# Notebook: a 67-residue minibinder for a halobacterial output domain

The target is the Halobacterial output domain-containing protein from Halobacteria.

Target sequence: MSTRIALDDWDRVVEELEAFGRGGEVTTDEDAVRLEFGNARVTVTRAGEVRTGMPLHDFEQTGEATLVLDHDAGELTVEGDDGEYTFRRPGG
Starting minibinder, the first template: GSKSTIKLNEEKLTPEQKRRAKEAIEELKKLKKEKKEKPVKIYLADENGAAARLSFGPNFPLSFQKN

Co-folded model of the target and the binder:
Amino acid sequence: MSTRIALDDWDRVVEELEAFGRGGEVTTDEDAVRLEFGNARVTVTRAGEVRTGMPLHDFEQTGEATLVLDHDAGELTVEGDDGEYTFRRPGG
Amino acid sequence: GSKSTIKLNEEKLTPEQKRRAKEAIEELKKLKKEKKEKPVKIYLADENGAAARLSFGPNFPLSFQKN
Repeated sequence: MSTRIALDDWDRVVEELEAFGRGGEVTTDEDAVRLEFGNARVTVTRAGEVRTGMPLHDFEQTGEATLVLDHDAGELTVEGDDGEYTFRRPGG
Repeated sequence: GSKSTIKLNEEKLTPEQKRRAKEAIEELKKLKKEKKEKPVKIYLADENGAAARLSFGPNFPLSFQKN
């Protein structure tokens, strides 16, 4: 089951990202939520930026998008205009 | 609207991952030239267990970088 959130719905974004990051390190401040899972990282900002990275790649998205979180599968999807990017955290 | 960018760390990819990424870039060029909207898909998994799946059309910026 997935939860769909508009990036500009900041209170929901924070709540869902903190839950998604519980198995790793979560840092939340007024303007950003940052998740760390070993060498993988996810940052979402109040301004609407999503940045992810792992040793193999860096991903960045700005502007309007939808986050889709599947907490059971450990997946975070960013749906944008030209495609989608799914991050899967280690350990599911 | 939105803008997305993905940059692959060429020096960190295995030969197979690099080959697949180059194939994906050429496939996107062909689809754009033919004005087709079929998505191109890439899967990247690291040794730590994290992974990324990408599904994108011809206007999605995909490139290599050095780090």

The structures are models and every effect on binding is read from a computed interface score; nothing here has been measured in a laboratory.

1. The first mutant carries two substitutions, alanine 51 to leucine in the binder's third strand and phenylalanine 60 to tyrosine in the loop after it. It scores below the template, which stays unchanged. In the template, Ala51 pairs backbone to backbone with the target's Arg88 and rests against it, and Leu51 does the same. Tyr60 keeps the contact of Phe60 with the target's Asp82 and adds one with Gly83. What disappears is a hydrogen bond from the binder's Tyr43 to the target's Arg88. That loss may explain part of the drop, though the two substitutions cannot be separated.

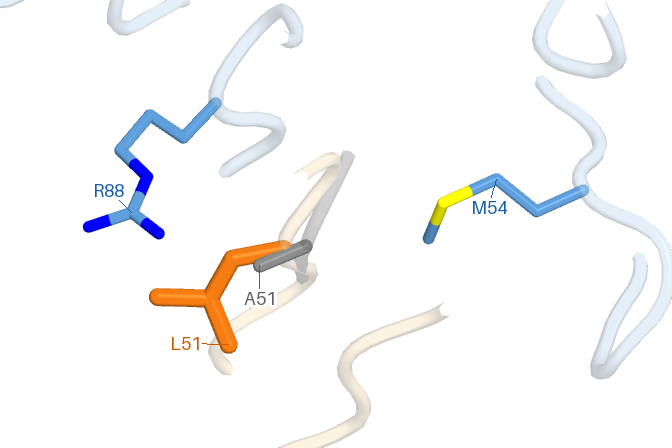
Alanine 51 to leucine beside the target's Met54 and Arg88, with the old side chain in gray, the new one in orange and the target's residues in blue. Each close-up shows one of several predicted models, with close polar atoms joined by dashes; the text counts only contacts that most of the models share.

2. Next come lysine 12 to alanine, in a loop after the first strand, and leucine 54 to isoleucine, in the middle of the third. The modelled interaction is about as strong as before, and the template is kept. Lys12 lies against the target's Pro55 and Leu56; Ala12 reaches only Leu56. Ile54 stays against the target's Tyr85, just as Leu54 does, and the binder's Phe60 gains a contact with the target's Phe59. Shortening Lys12 costs little here, perhaps because its contacts are with uncharged residues that offer its charge no partner.

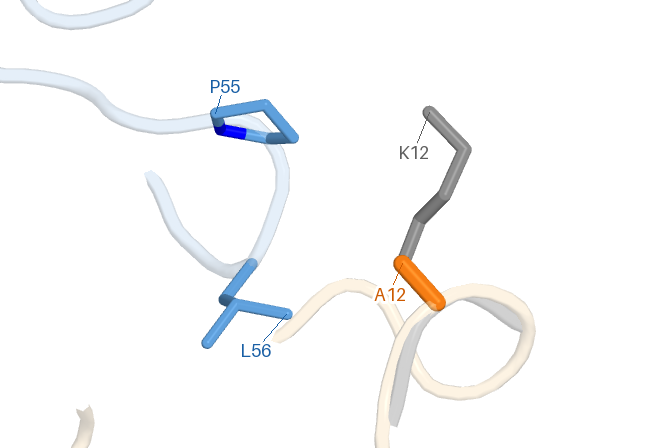
Lysine 12 to alanine, near the target's Pro55 and Leu56.

3. This mutant pairs threonine 5 to valine, in the first strand, with leucine 54 to isoleucine. Computed binding goes up, and both substitutions enter the template. Thr5 and Val5 make the same backbone pairing with the target's Glu60, but Val5 also packs against that residue. Ile54 again sits on the target's Tyr85, and Phe60 again touches Phe59. Since the same change at position 54 made no clear difference alongside alanine 12, valine 5 is the likelier source of the gain, but no mutant tests it alone.

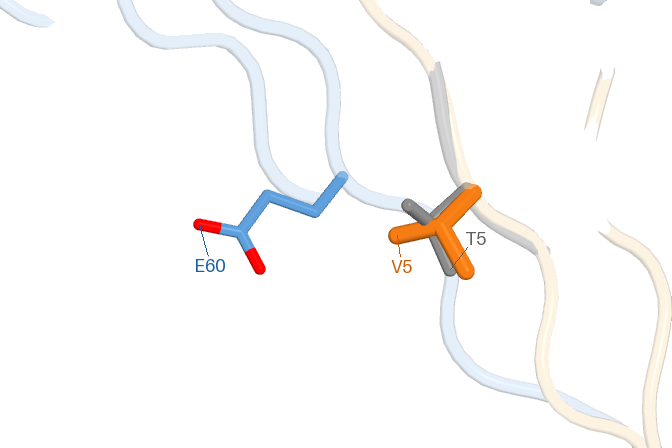
Threonine 5 to valine, beside the target's Glu60.

4. Two third-strand residues change together: alanine 50 to isoleucine and arginine 53 to tyrosine. The mutant scores below the template, so neither is kept. Ile50 makes more contacts than Ala50, adding the target's Asn39 and Ala40 to Met54 and Pro90. At position 53 the backbone pairing and packing with the target's Thr86 remain, but the salt bridge from Arg53 to the target's Glu75 is gone. Tyrosine carries no positive charge to replace it, which probably outweighs the extra greasy contact, although the pair leaves this unproven.

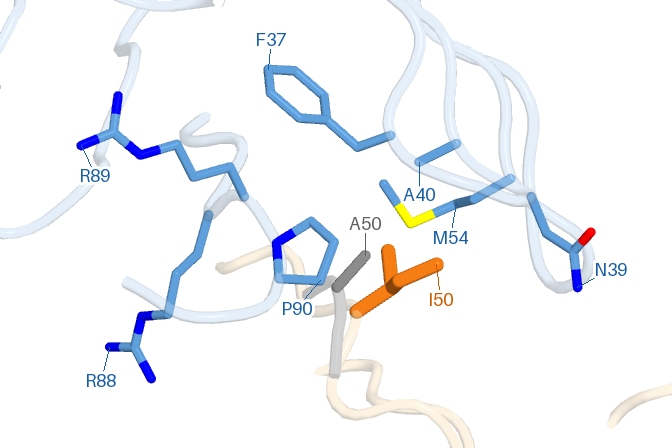
Alanine 50 to isoleucine, among target residues including Asn39, Ala40, Met54 and Pro90.

5. Isoleucine 6 to tyrosine, in the first strand, is combined with glutamine 65 to tyrosine, in the fourth. Computed binding goes down by a large margin, and the template stands. Ile6 lies on the target's His57 and Tyr85; Tyr6 keeps Tyr85 but exchanges His57 for Phe59. Tyr65 preserves the hydrogen bond that Gln65 makes to the target's Asp58. Nearby, the binder's Ser4, Val5 and Asp46 lose their packing on the target's Gln61, Glu60 and Pro55. Fitting in bulkier rings may disturb these neighbors, but which ring matters more is unknown.

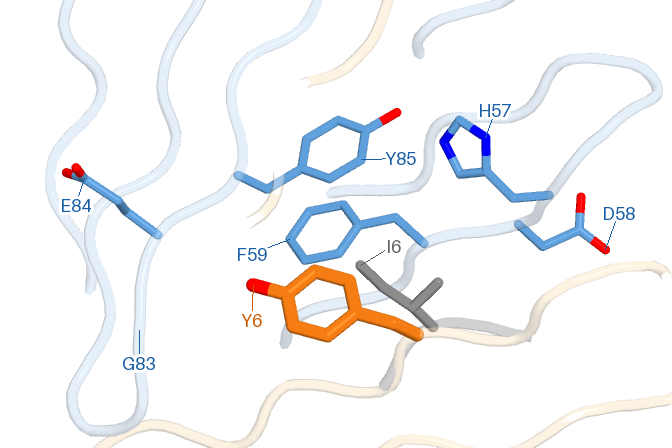
Isoleucine 6 to tyrosine, near target residues including His57, Phe59 and Tyr85.

6. A single substitution follows at the binder's last residue, asparagine 67 to lysine. The modelled interaction gets stronger, and Lys67 joins the template. Asn67 sits in the C-terminal loop and has no steady contact with the target. Lys67 forms a salt bridge with the target's Asp58. The likely reason is simple: a positive charge now meets a negative one where the neutral side chain had no lasting partner.

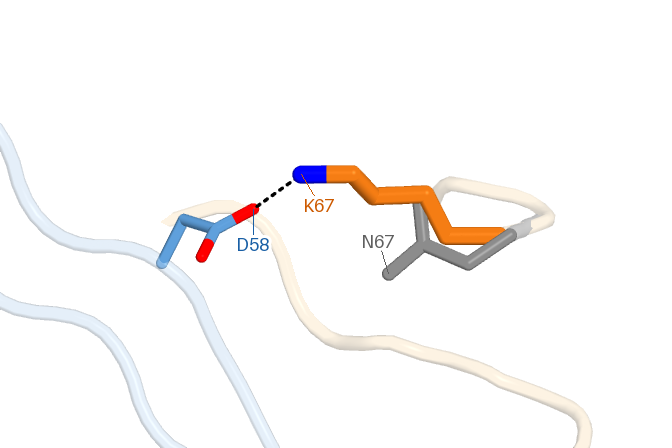
Asparagine 67 to lysine, with the target's Asp58.

7. Lysine 3 to arginine, in the first strand, is tried with asparagine 48 to aspartate, in a loop. The result scores below the template, and both are dropped. The contacts at the two sites hardly change: residue 3 still pairs through its backbone with the target's Thr62, and residue 48 still hydrogen-bonds to the target's Asn39. Elsewhere, though, the binder's Lys67 loses its salt bridge with the target's Asp58. This may account for the weaker score, but the contacts do not show which substitution is responsible.

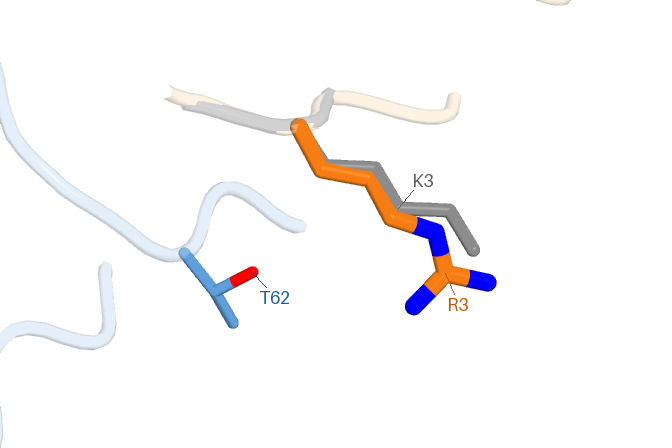
Lysine 3 to arginine, near the target's Thr62.

8. Here serine 55 to glycine, in the third strand, accompanies lysine 67 to serine. Computed binding falls a long way, and the template is retained. Gly55 keeps the backbone pairing that Ser55 has with the target's Glu84. Ser67, however, makes no steady contact, whereas Lys67 is bridged to the target's Asp58. Losing that charge pair probably contributes, in keeping with the effect of introducing Lys67 alone, but glycine 55 may also carry some of the cost.

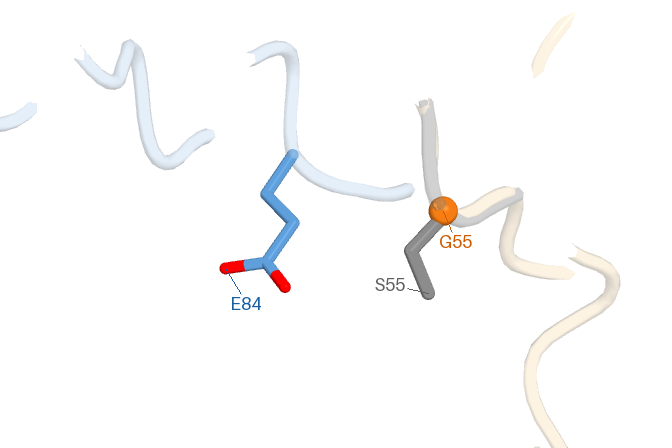
Serine 55 to glycine, beside the target's Glu84.

9. Isoleucine 6 to leucine and serine 55 to arginine are introduced together. The mutant scores above the template and replaces it, bringing both substitutions along. Leu6 rests on the target's His57 and Phe59 but gives up the contact Ile6 has with Tyr85. Arg55 keeps the backbone pairing with the target's Glu84 and adds packing and a salt bridge to it. Some smaller contacts shift too: Asn48 loses its hydrogen bond to the target's Asn39. The new pairing of opposite charges at Glu84 is a plausible source of the gain, though leucine 6 may share in it.

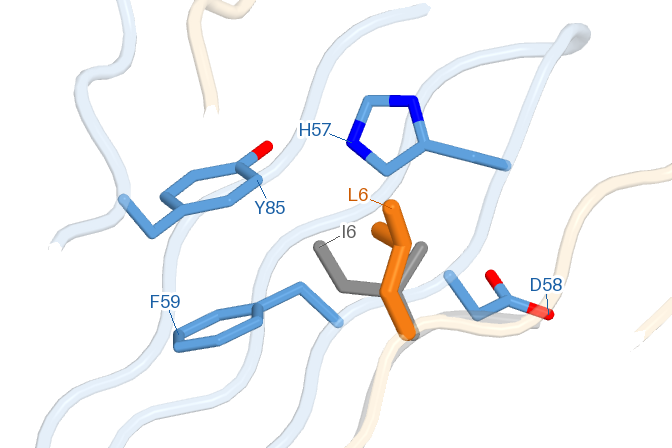
Isoleucine 6 to leucine, near target residues including His57, Phe59 and Tyr85.

10. The next pair is alanine 50 to serine and arginine 55 to lysine. The score is about level with the template's, which is not replaced. Ser50 keeps the contact with the target's Pro90 but loses the one Ala50 has with Met54. Lys55 still pairs with the target's Glu84 through its backbone and packs on it, without the salt bridge seen for Arg55. Because lysine is also positively charged, it may retain some attraction to Glu84, which would fit the small difference.

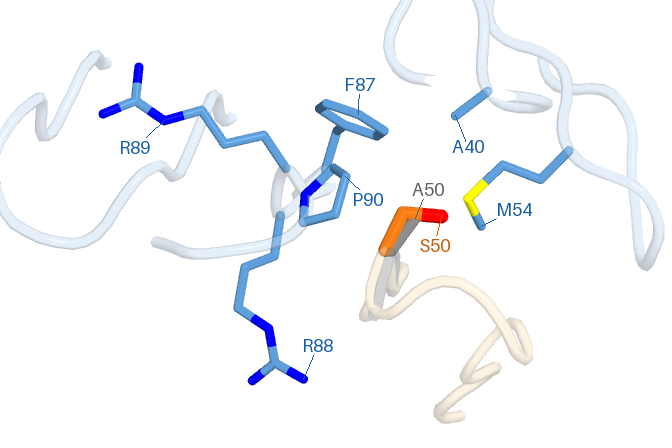
Alanine 50 to serine, among target residues including Met54 and Pro90.

11. Serine 4 to alanine, in the first strand, is made alone. The modelled interaction becomes much weaker, and Ser4 stays in the template. Ser4 packs on the target's Phe59 and Gln61; Ala4 touches only Phe59. The binder's Ser2 picks up a hydrogen bond to Gln61, but Lys67 loses its salt bridge with the target's Asp58. The lost charge pair probably matters, yet the contacts alone do not fully explain so large a fall from so small a change.

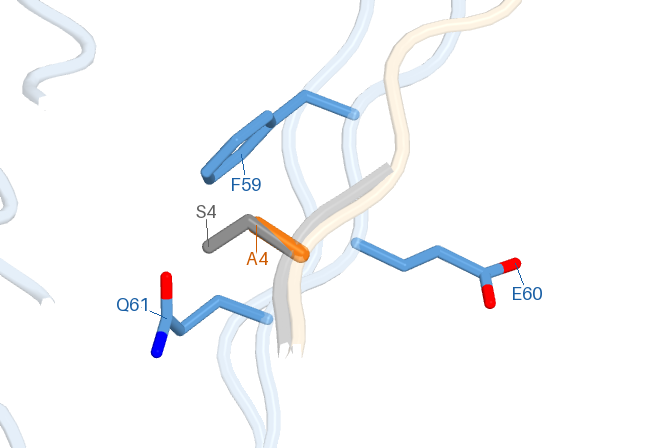
Serine 4 to alanine, near the target's Phe59, Glu60 and Gln61.

12. Glycine 57 to lysine, in the loop after the third strand, is also made alone. It scores far below the template, and Gly57 remains. Gly57 has a backbone pairing with the target's Asp82. Lys57 keeps it, packs on Asp82 and adds a side-chain hydrogen bond to the backbone of Asp81. Meanwhile the binder's Arg55 loses its packing and salt bridge with the target's Glu84. A positive residue beside two aspartates looks favorable on charge, so the contacts do not settle why this mutant fares so badly.

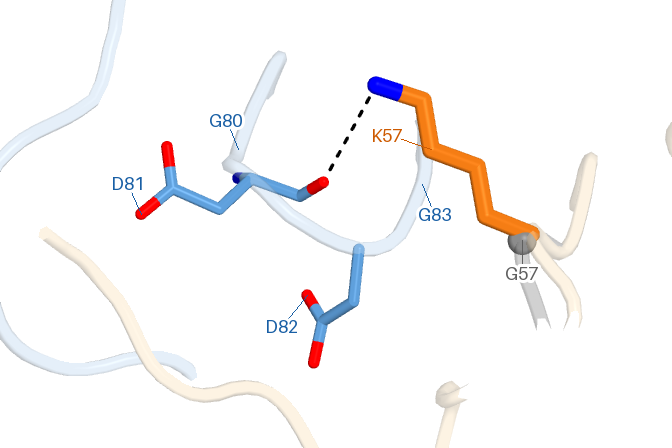
Glycine 57 to lysine, near target residues including Asp81 and Asp82.

13. Arginine 53 to alanine tests the third strand with one substitution. Computed binding goes down, and Arg53 is kept. Arg53 bridges to the target's Glu75 and packs on Thr86, while Ala53 retains only the backbone pairing with Thr86. The binder's Asp46 gains a contact with the target's Leu56, evidently without making up the difference. Loss of the charge pair with Glu75 is the likeliest cause, and it also fits the poorer score of the mutant with tyrosine 53.

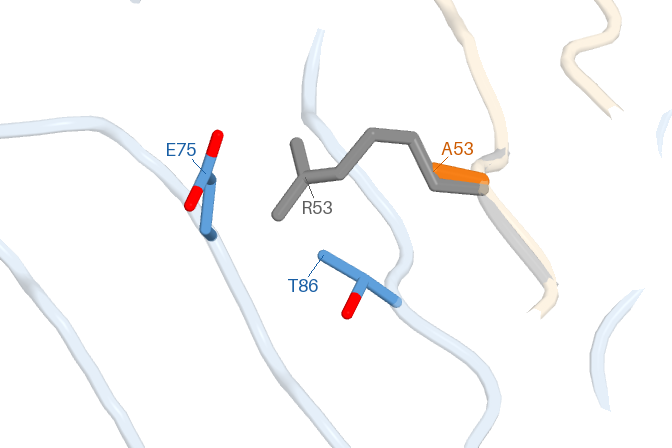
Arginine 53 to alanine, with the target's Glu75 and Thr86.

14. Lysine 3 to serine is joined to glycine 57 to lysine. The modelled interaction is far weaker than the template's, and neither change is adopted. Ser3 preserves the backbone pairing with the target's Thr62. Lys57 again holds Asp82 and the backbone of Asp81, while the binder's Arg55 loses its packing on Glu84 and Phe60 its contact with Gly83. Lysine 57 alone already gives a large drop on this template, so the effect of serine 3 cannot be read from the pair.

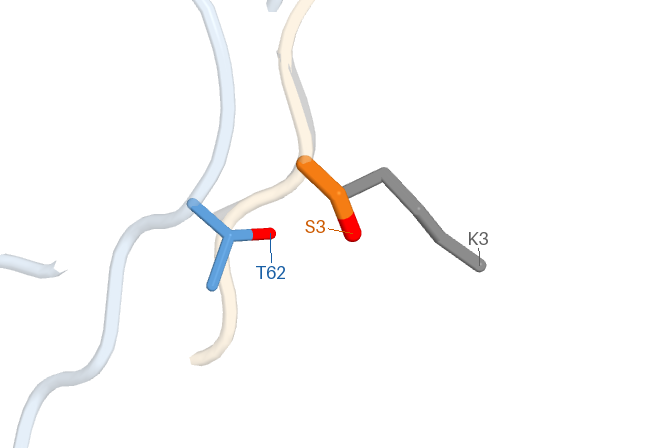
Lysine 3 to serine, near the target's Thr62.

15. Leucine 6 to isoleucine is combined with glutamine 65 to glutamate. The mutant scores far below the template, which keeps Leu6 and Gln65. Ile6 touches the same target residues as Leu6, His57 and Phe59. Glu65 loses the hydrogen bond that Gln65 makes to the target's Asp58 and has no steady contact in its place. Two negative charges would be expected to repel, a likely part of the problem. Contacts from the binder's Ser4 and Phe60 to the target's Phe59 also vanish.

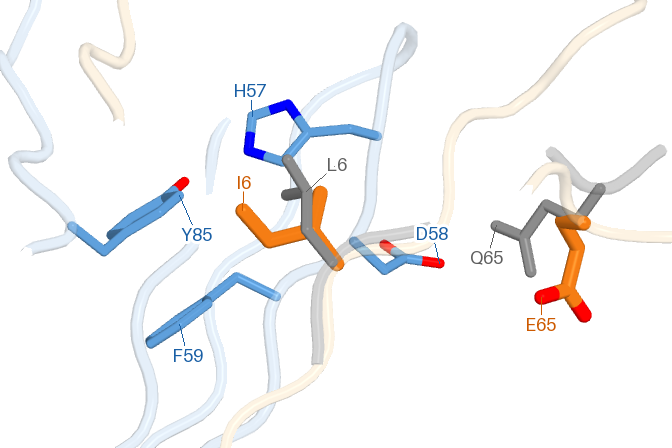
Leucine 6 to isoleucine and glutamine 65 to glutamate, near the target's His57, Asp58, Phe59 and Tyr85.

16. Phenylalanine 56 to alanine, at the end of the third strand, is tried with glycine 57 to lysine. Computed binding goes up, and both substitutions are taken into the template. Phe56 and Ala56 each make only marginal contact with the target's Asp82. Lys57 makes the same contacts with Asp81 and Asp82 as in the earlier mutants. Arg55 again loses its salt bridge with Glu84, but the binder's Ser2 and Ser4 gain hydrogen bonds to the target's Gln61, and Ser4 gains a backbone one to Asp82. Removing the bulky ring may let lysine 57 be accommodated, though alanine 56 is never tested alone.

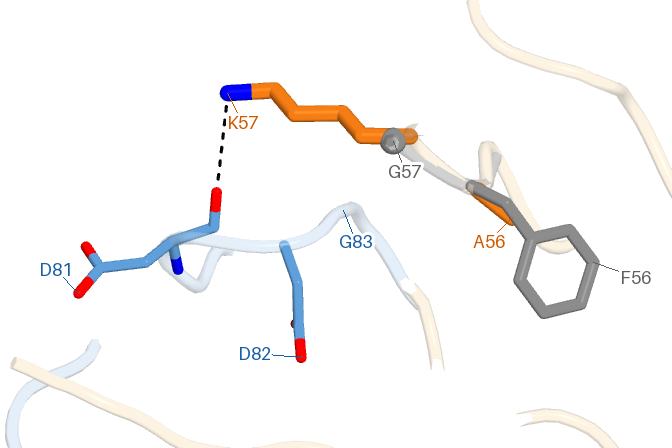
Phenylalanine 56 to alanine and glycine 57 to lysine, near the target's Asp81, Asp82 and Gly83.

The last template is the best design overall, and it scores far above the starting one. It carries valine 5, leucine 6, isoleucine 54, arginine 55, alanine 56, lysine 57 and lysine 67.

Final minibinder: GSKSVLKLNEEKLTPEQKRRAKEAIEELKKLKKEKKEKPVKIYLADENGAAARIRAKPNFPLSFQKK

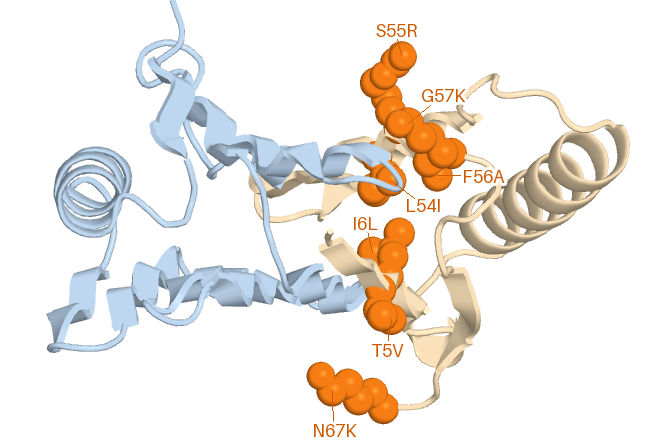
The whole final complex, with the target in pale blue, the binder in pale orange and the side chains that differ from the start as orange spheres.

What does this target want from a binder? The predictions favor two strands that pair with it through their backbones: the first along target residues 58 to 62, the third along 82 to 88. That pairing largely survives in the weaker mutants, so side chains must account for much of the difference.

The clearest need is positive charge opposite the target's acids. Arginine 53 suits Glu75, and lysine 67 suits Asp58. Arginine 55 near Glu84 belongs to an improved pair, and lysine appears to serve about as well there, but the salt bridge is absent from the final model and cannot be essential. Lysine 57 lies by Asp81 and Asp82, yet it is favored only together with alanine 56.

Polar and greasy positions have their own demands. Serine is strongly preferred over alanine at position 4, by Phe59 and Gln61. Glutamine 65 keeps a hydrogen bond to Asp58; the mutants with glutamate or tyrosine there do much worse, always with a second change. Position 6 seems to want a medium-sized greasy side chain against His57 and Phe59, with leucine in the best design. Valine 5 and isoleucine 54 also sit in that design, while small residues serve at positions 50 and 51.

The predictions advise against negative charge beside Asp58, loss of the positive charge at 53 or 67, and large aromatic side chains at position 6. They also caution against judging a substitution by its own contacts alone: lysine 57 makes the same ones in poor mutants and in the best design.